The target was a TerB family tellurite resistance protein from Rhodocytophaga.

Target sequence: MPEIENEREAFLAIIYACMSADNHVSDLELKEMTYILSKKKLYTDINILEIYTKVQSTYQFIGYNSFKLIEMSAMHISPHLKLTIYAHAMEIFLADKNFHANERQLASYLKKVLEIDENQAAKIQEVINIKSMG

Starting minibinder sequence: QTFKITREELEELLREPRRGGPRRPIFYFVKRLIVIKMLNAYDDDDEEKFDELLEELREFLRRNQ

The two are predicted to dock like this:
Amino acid sequence: MPEIENEREAFLAIIYACMSADNHVSDLELKEMTYILSKKKLYTDINILEIYTKVQSTYQFIGYNSFKLIEMSAMHISPHLKLTIYAHAMEIFLADKNFHANERQLASYLKKVLEIDENQAAKIQEVINIKSMG
Amino acid sequence: QTFKITREELEELLREPRRGGPRRPIFYFVKRLIVIKMLNAYDDDDEEKFDELLEELREFLRRNQ
């Protein structure tokens, strides 16, 4: 049975779940996010295909349930990376300025399972909003 | 060093695929992640790492096209 077993898998799994829920991920945002992630130590010396395949298989096995994938993954995220992955998820959801109800529900659940402080969550959303102006 | 693909050819793989953005965002996310790692290996003159990543990209495309 495929499952999420470490932080590298969990980090990608959360991104996967968020992108699957968002029908309007922009190409520009995708380029920026992939460039940033390629520099992270988490992914510099690993086989991304193996991680992706396992995450994809796990998601398929649980019936493409994004809430469950996030729940299975959150327990593997180190405390010092919880705000990091939350910020990436919110950038995905807020990219096109249309934060739909299904995305709001998933974002709220992610905040809950990662135990994100409400003040810090609000600050992250504010910064993303500011960056999107113009 | 002699790389099997030029830097310019790699950059072309990162170009926007079509009008209206990608229909398979997670597929293009993973593809781009591999290609950007290849560009980093190219810029670092790391032929061994580049060749490993090239094989990873070929396998990813084979499984997911």
């Amino acid at each position: 049975m495929p499952e999420i077993e470490n932080e590298r898998e969990a980090f990608l799994a959360i991104i996967y779940a968020c992108m699957s829920a968002d029908n309007h991920v922009s190409d520009l945002e995708l380029k920026e996010m992939t460039y940033i992630l390629s520099k992270k130590k988490l992914y510099t010396d690993i086989n991304i295909l193996e991680i992706y395949t396992k995450v994809q298989s796990t998601y398929q096995f649980i019936g493409y349930n994004s809430f469950k994938l996030i729940e299975m993954s959150a327990m593997h995220i180190s405390p010092h990376l919880k705000l990091t992955i939350y910020a990436h998820a919110m950038e995905i959801f807020l990219a096109d300025k249309n934060f739909h109800a299904n995305e709001r529900q998933l974002a709220s659940y992610l905040k809950k399972v990662l135990e994100i402080d409400e003040n810090q969550a609000a600050k992250i959303q504010e910064v993303i909003n500011i960056k999107s102006m113009g | 060093q002699t790389f099997k693909i030029t830097r310019e050819e790699l950059e072309e793989l990162l170009r926007e695929p079509r009008r209206g953005g990608p229909r398979r965002p997670i597929f293009y996310f993973v593809k781009r992640l591999i290609v950007i790692k290849m560009l980093n290996a190219y810029d670092d003159d790391d032929e061994e790492k580049f060749d490993e990543l090239l094989e990873e990209l070929r396998e990813f495309l084979r499984r997911n096209q």

Every structure and binding effect we will look at was computed, not measured.

## R24->F

We began in the binder's helix 2, where R24->F was predicted to be an affinity-neutral change. The starting design had no reliable placement on the target, and the new phenylalanine found no lasting partner there. We kept the starting design.

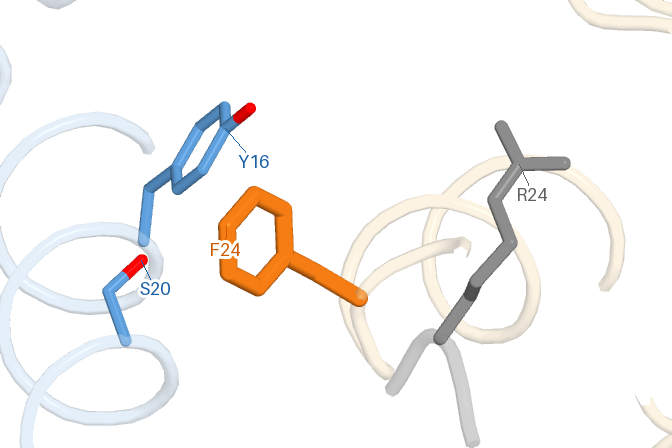
Binder substitution R24->F with target Y16 and S20, showing the old side chain in gray, the new one in orange and target residues in blue. In every panel, a dashed line is a polar contact in that particular model; the text counts only contacts that most of the models share.

## I34->M

When I34->M was introduced into the same helix, predicted binding was left essentially unchanged. It traded a branched hydrophobic side chain for a more flexible one, but the binder's position remained uncertain, so I34 stayed.

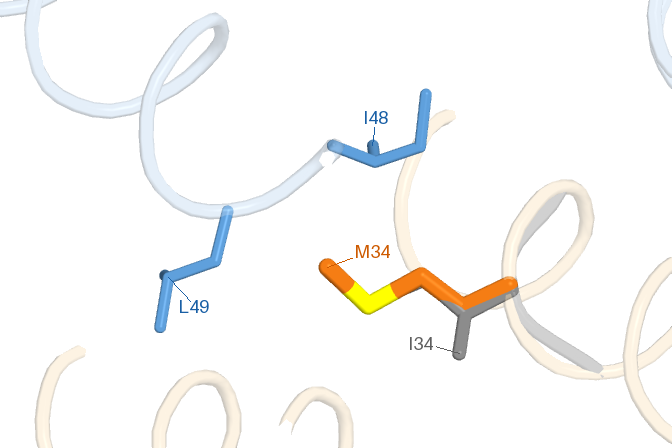
Binder substitution I34->M with target I48 and L49.

## L33->P

The L33->P variant, also in helix 2, showed reduced predicted binding. Neither version docked convincingly, so contacts could not explain the decline. Proline tends to disrupt a helix and offers less hydrophobic reach than leucine, either of which may have mattered. We kept L33.

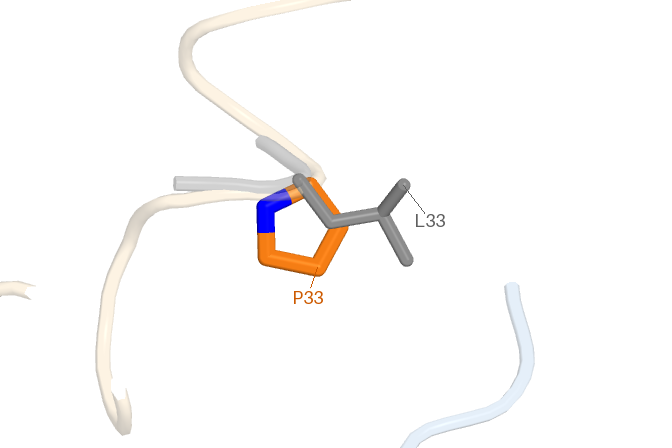
Binder substitution L33->P, with the old binder laid onto the new pose and no target residue close enough to draw.

## N64->E

The outcome of N64->E, in the binder's tail, was no real change in predicted binding. The glutamate lay against target Y52 and hydrogen-bonded to it, but this brought no clear advantage over the starting design, which we retained.

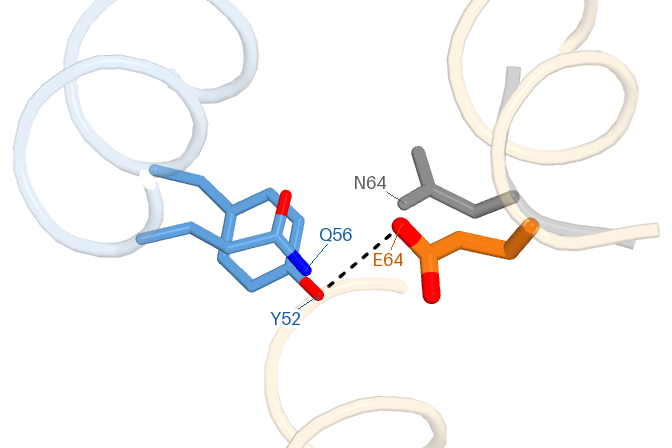
Binder substitution N64->E with target Y52 and Q56.

## R63->Q

Under R63->Q, in the binder's helix 3, predicted affinity held steady. The shorter, uncharged glutamine rested against target L49, apparently too little to improve on a design with no settled placement. The arginine stayed.

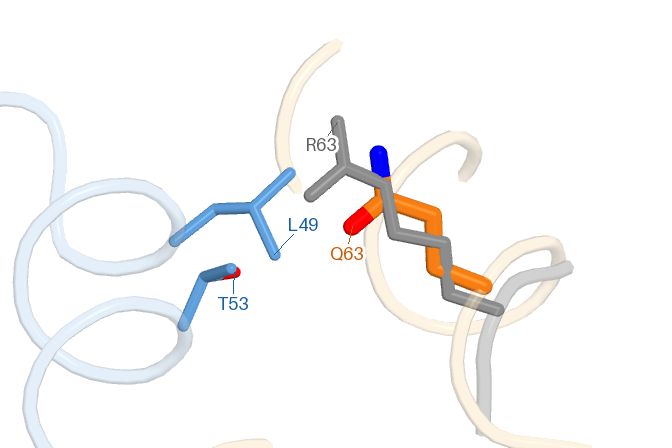
Binder substitution R63->Q with target L49 and T53.

## F27->L

F27->L, in the binder's helix 2, was predicted to be strongly beneficial for binding. Where the phenylalanine version had lacked a dependable docking position, leucine now sat against target Y52. A smaller hydrophobic side chain may have let the helix settle beside that ring. This variant became the best design so far.

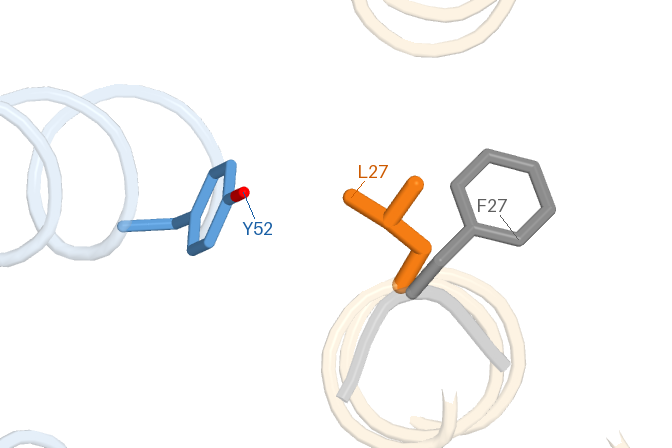
Binder substitution F27->L with target Y52.

## E56->Q

Building on that, E56->Q in helix 3 was predicted to be an affinity-enhancing change. The glutamate had touched target N47, I48 and L49, hydrogen-bonding to the backbone of the latter two. Glutamine stayed against N47 and L49 and kept the I48 backbone bond.

Elsewhere, binder K37 exchanged a backbone bond to target I46 for contact with I48, and binder I26 left target Y52. The contacts alone did not explain the gain, though a neutral amide may be cheaper to bury than a charge. We carried Q56 forward.

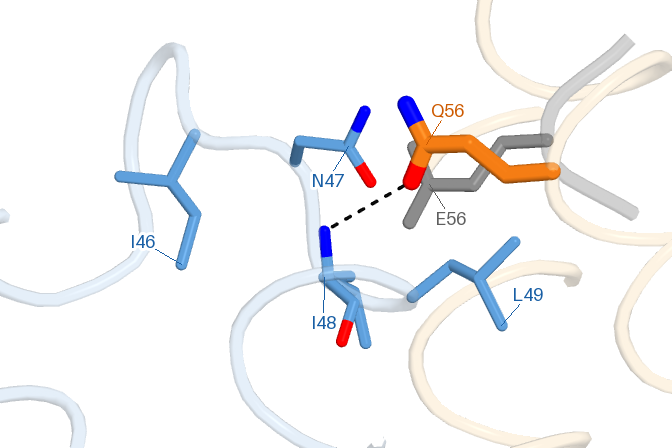
Binder substitution E56->Q with target I46, N47, I48 and L49.

## F29->Y

When F29->Y was introduced into helix 2 of the best design so far, predicted binding was greatly weakened. The phenylalanine had nestled among target L12, I15, M19, L30, M33, T34 and L37. Tyrosine lost L30, while binder P22 and Y28 lost target D27 and binder P25 lost target V25.

The added hydroxyl probably fitted poorly in this largely hydrophobic pocket, with no hydrogen bond to the target to repay its burial. We kept F29.

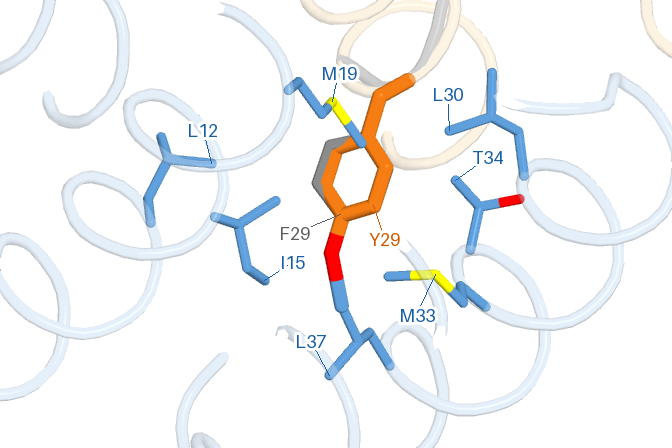
Binder substitution F29->Y with target L12, I15, M19, L30, M33, T34 and L37.

## R63->Y

The R63->Y variant showed reduced predicted binding. By now, this helix 3 arginine lay along target L49 and hydrogen-bonded to T53. Tyrosine maintained neither interaction, although binder I26 regained target Y52. A flexible polar side chain seemed to suit the spot better than a rigid ring, and R63 remained.

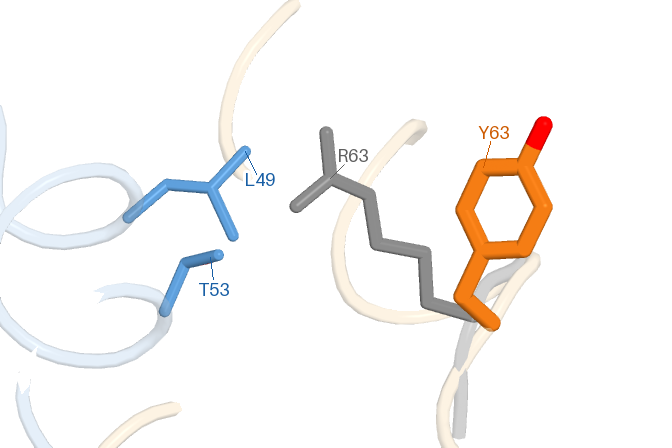
Binder substitution R63->Y with target L49 and T53.

## K49->R

The outcome of K49->R, in the binder's helix 3, was no real change in predicted binding. Lysine's salt bridge with target D45 gave way to a hydrogen bond from arginine to the target's I46 backbone. Perhaps neither interaction contributed much. We stayed with lysine.

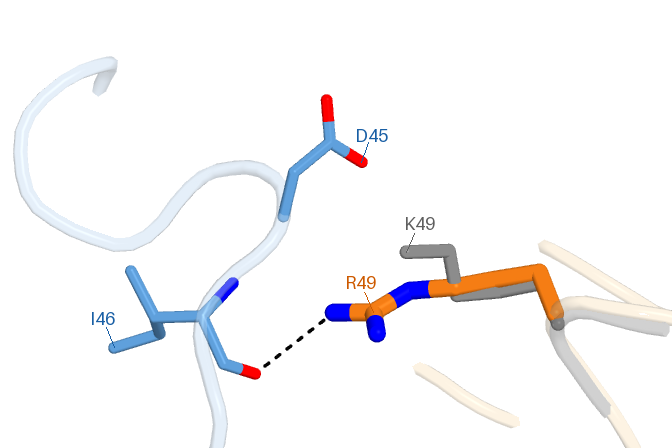
Binder substitution K49->R with target D45 and I46.

## I36->H

Under I36->H, in the binder's helix 2, predicted affinity went up. Isoleucine had touched target T34 and S38; histidine kept those and reached Y35 too. Its polar ring plausibly suited these hydroxyl-bearing neighbors.

More distant shifts may also have contributed. Binder R18 gained a salt bridge with target D27 and a bond to the V25 backbone, and binder I26 returned to target Y52. Meanwhile, binder P22 lost target D27 and L30, and binder Y28 lost its bond to D27. This became the best design so far.

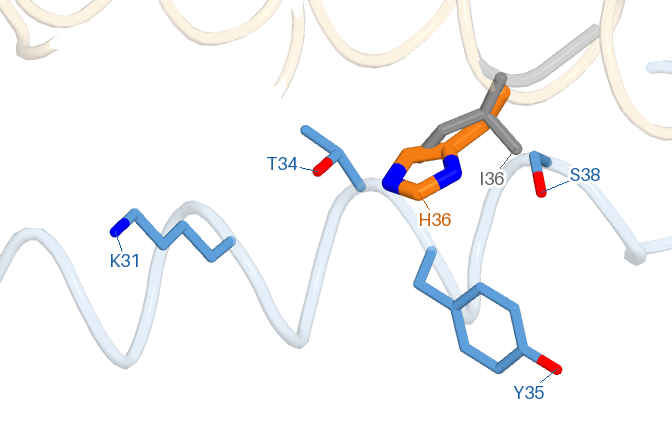
Binder substitution I36->H with target K31, T34, Y35 and S38.

## P22->G

P22->G, in the loop before the binder's helix 2, was predicted to be neutral for binding. Neither residue engaged the target consistently, and the extra backbone freedom of glycine appeared to matter little. The proline stayed.

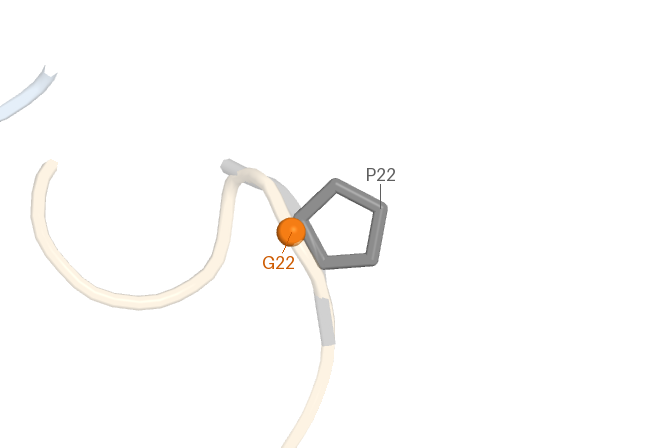
Binder substitution P22->G, with no target residue close enough to draw.

## P25->Y

P25->Y, early in the binder's helix 2, was predicted to be a sharply affinity-reducing change. Proline had only grazed target M19 and L30. Tyrosine leaned on target V25 and L30, while over in helix 3, binder R63 lost contact with target L49. The bulky ring may have shifted the binder, or proline may have helped shape the start of the helix. We retained P25.

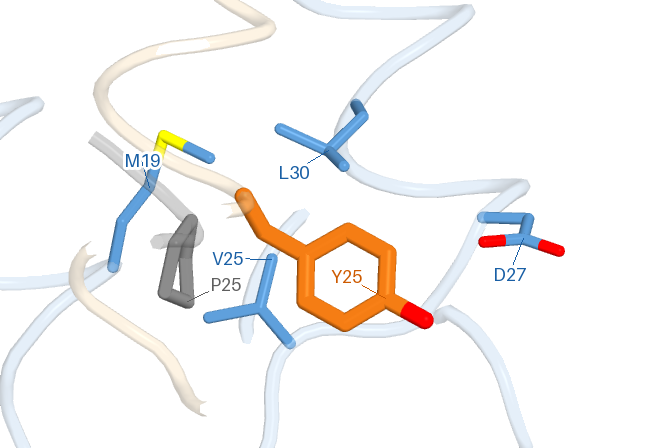
Binder substitution P25->Y with target M19, V25, D27 and L30.

## V30->Q

When V30->Q was introduced into helix 2, predicted binding was severely weakened. Valine had rested against target Y52, and with glutamine the binder could no longer be placed reliably. A longer, polar side chain probably disrupted a snug hydrophobic fit, so we kept V30.

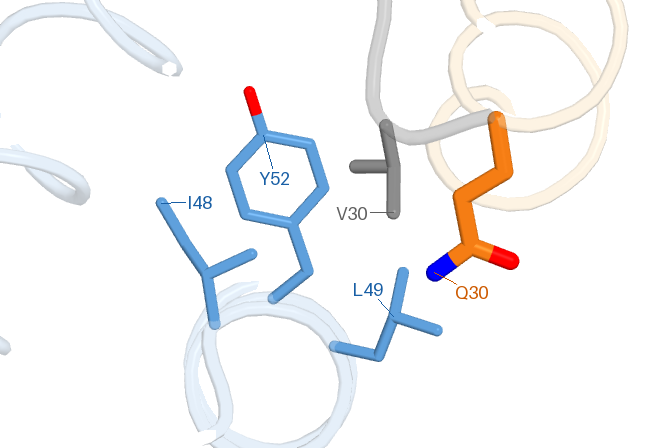
Binder substitution V30->Q with target I48, L49 and Y52.

## K49->A

The K49->A variant showed essentially unchanged predicted binding. Alanine gave up the helix 3 salt bridge to target D45 and made no persistent contact in its place. Together with the arginine result, this suggested that the bridge was dispensable. The best design so far stood, with K49.

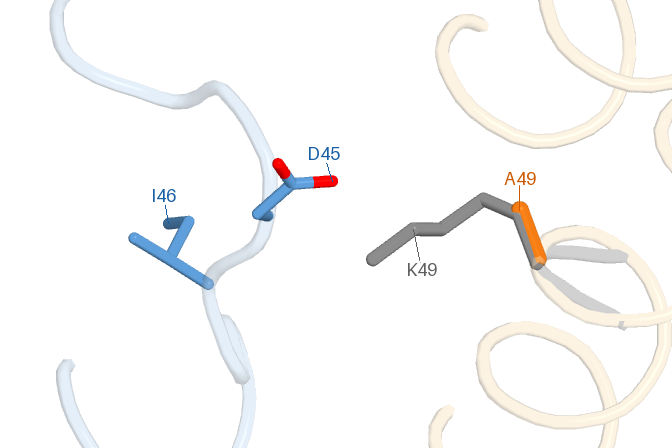
Binder substitution K49->A with target D45 and I46.

## L33->Q

The outcome of L33->Q, in helix 2, was a large loss of predicted binding. Leucine had fitted against target L37, S38 and I48, whereas the glutamine variant had no well-defined binding position. Glutamine is comfortable in helices, so this result, like the earlier proline one, was consistent with a need for hydrophobic bulk here. L33 stayed.

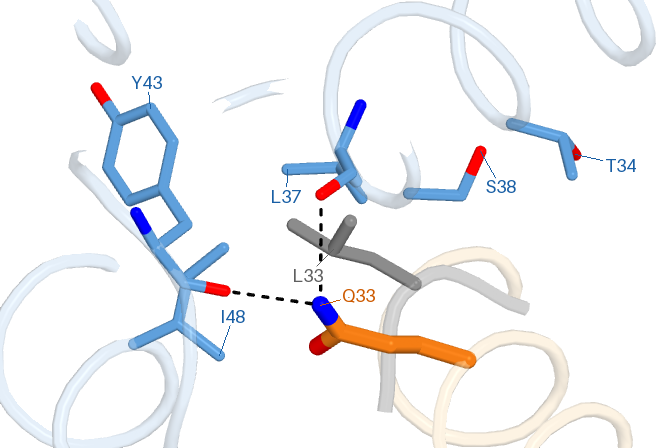
Binder substitution L33->Q with target T34, L37, S38, Y43 and I48.

## K37->E

Under K37->E, in the binder's helix 2, predicted affinity held steady. Lysine had touched target S38 and I48 and hydrogen-bonded to the Y43 backbone. Glutamate lay against Y43, T44 and I48, bonding to T44.

Elsewhere, binder R18 lost its bonds to target V25 and D27, binder P22 and Y28 regained D27, and binder L33 moved from target S38 to T34. These exchanges apparently balanced out, and we did not adopt the substitution.

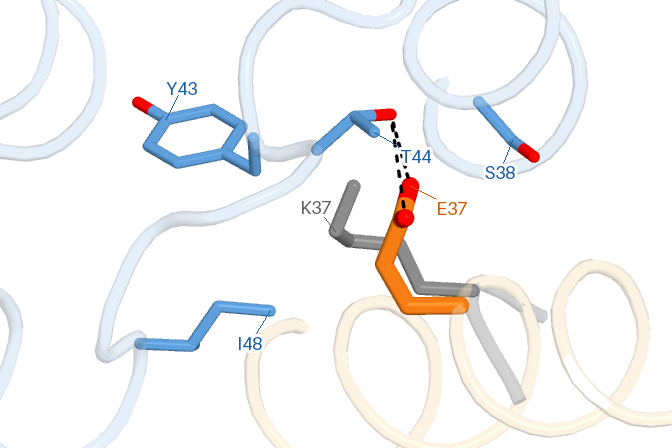
Binder substitution K37->E with target S38, Y43, T44 and I48.

## What the predictions favored

The best design overall combined F27->L, E56->Q and I36->H. It had a confidently modelled interface and was predicted to bind far better than the start.

Final sequence: QTFKITREELEELLREPRRGGPRRPILYFVKRLIVHKMLNAYDDDDEEKFDELLEQLREFLRRNQ

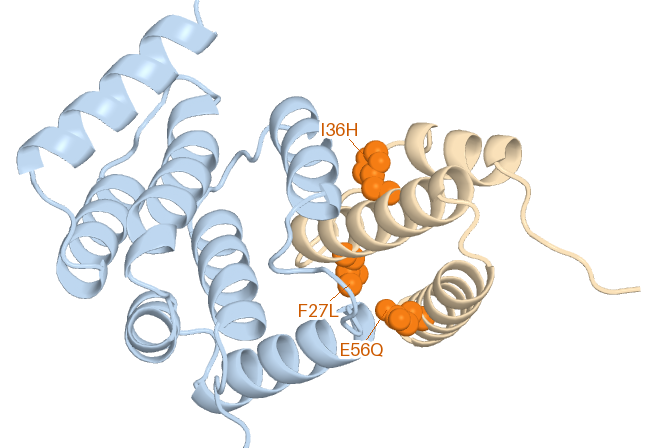
The final complex, with the target in pale blue, the binder in pale orange and side chains that differ from the start as orange spheres.

So what did this target want? The predictions favored a hydrophobic face on the binder's helix 2: phenylalanine at 29 in the pocket around target L12, I15, M19, M33 and L37; leucine at 33 against target L37 and I48; and compact L27 and V30 against target Y52.

Around that core, they favored histidine at binder position 36 beside target Y35, neutral glutamine at 56 by the target's I48 backbone, and arginine at 63 reaching target L49 and T53. Binder positions 22, 37 and 49 tolerated the alternatives tried, even a charge reversal at 37.

The predictions argued against adding polar groups at binder positions 29, 30 and 33, against proline at 33, and against large aromatic rings at 25, 27 and 63.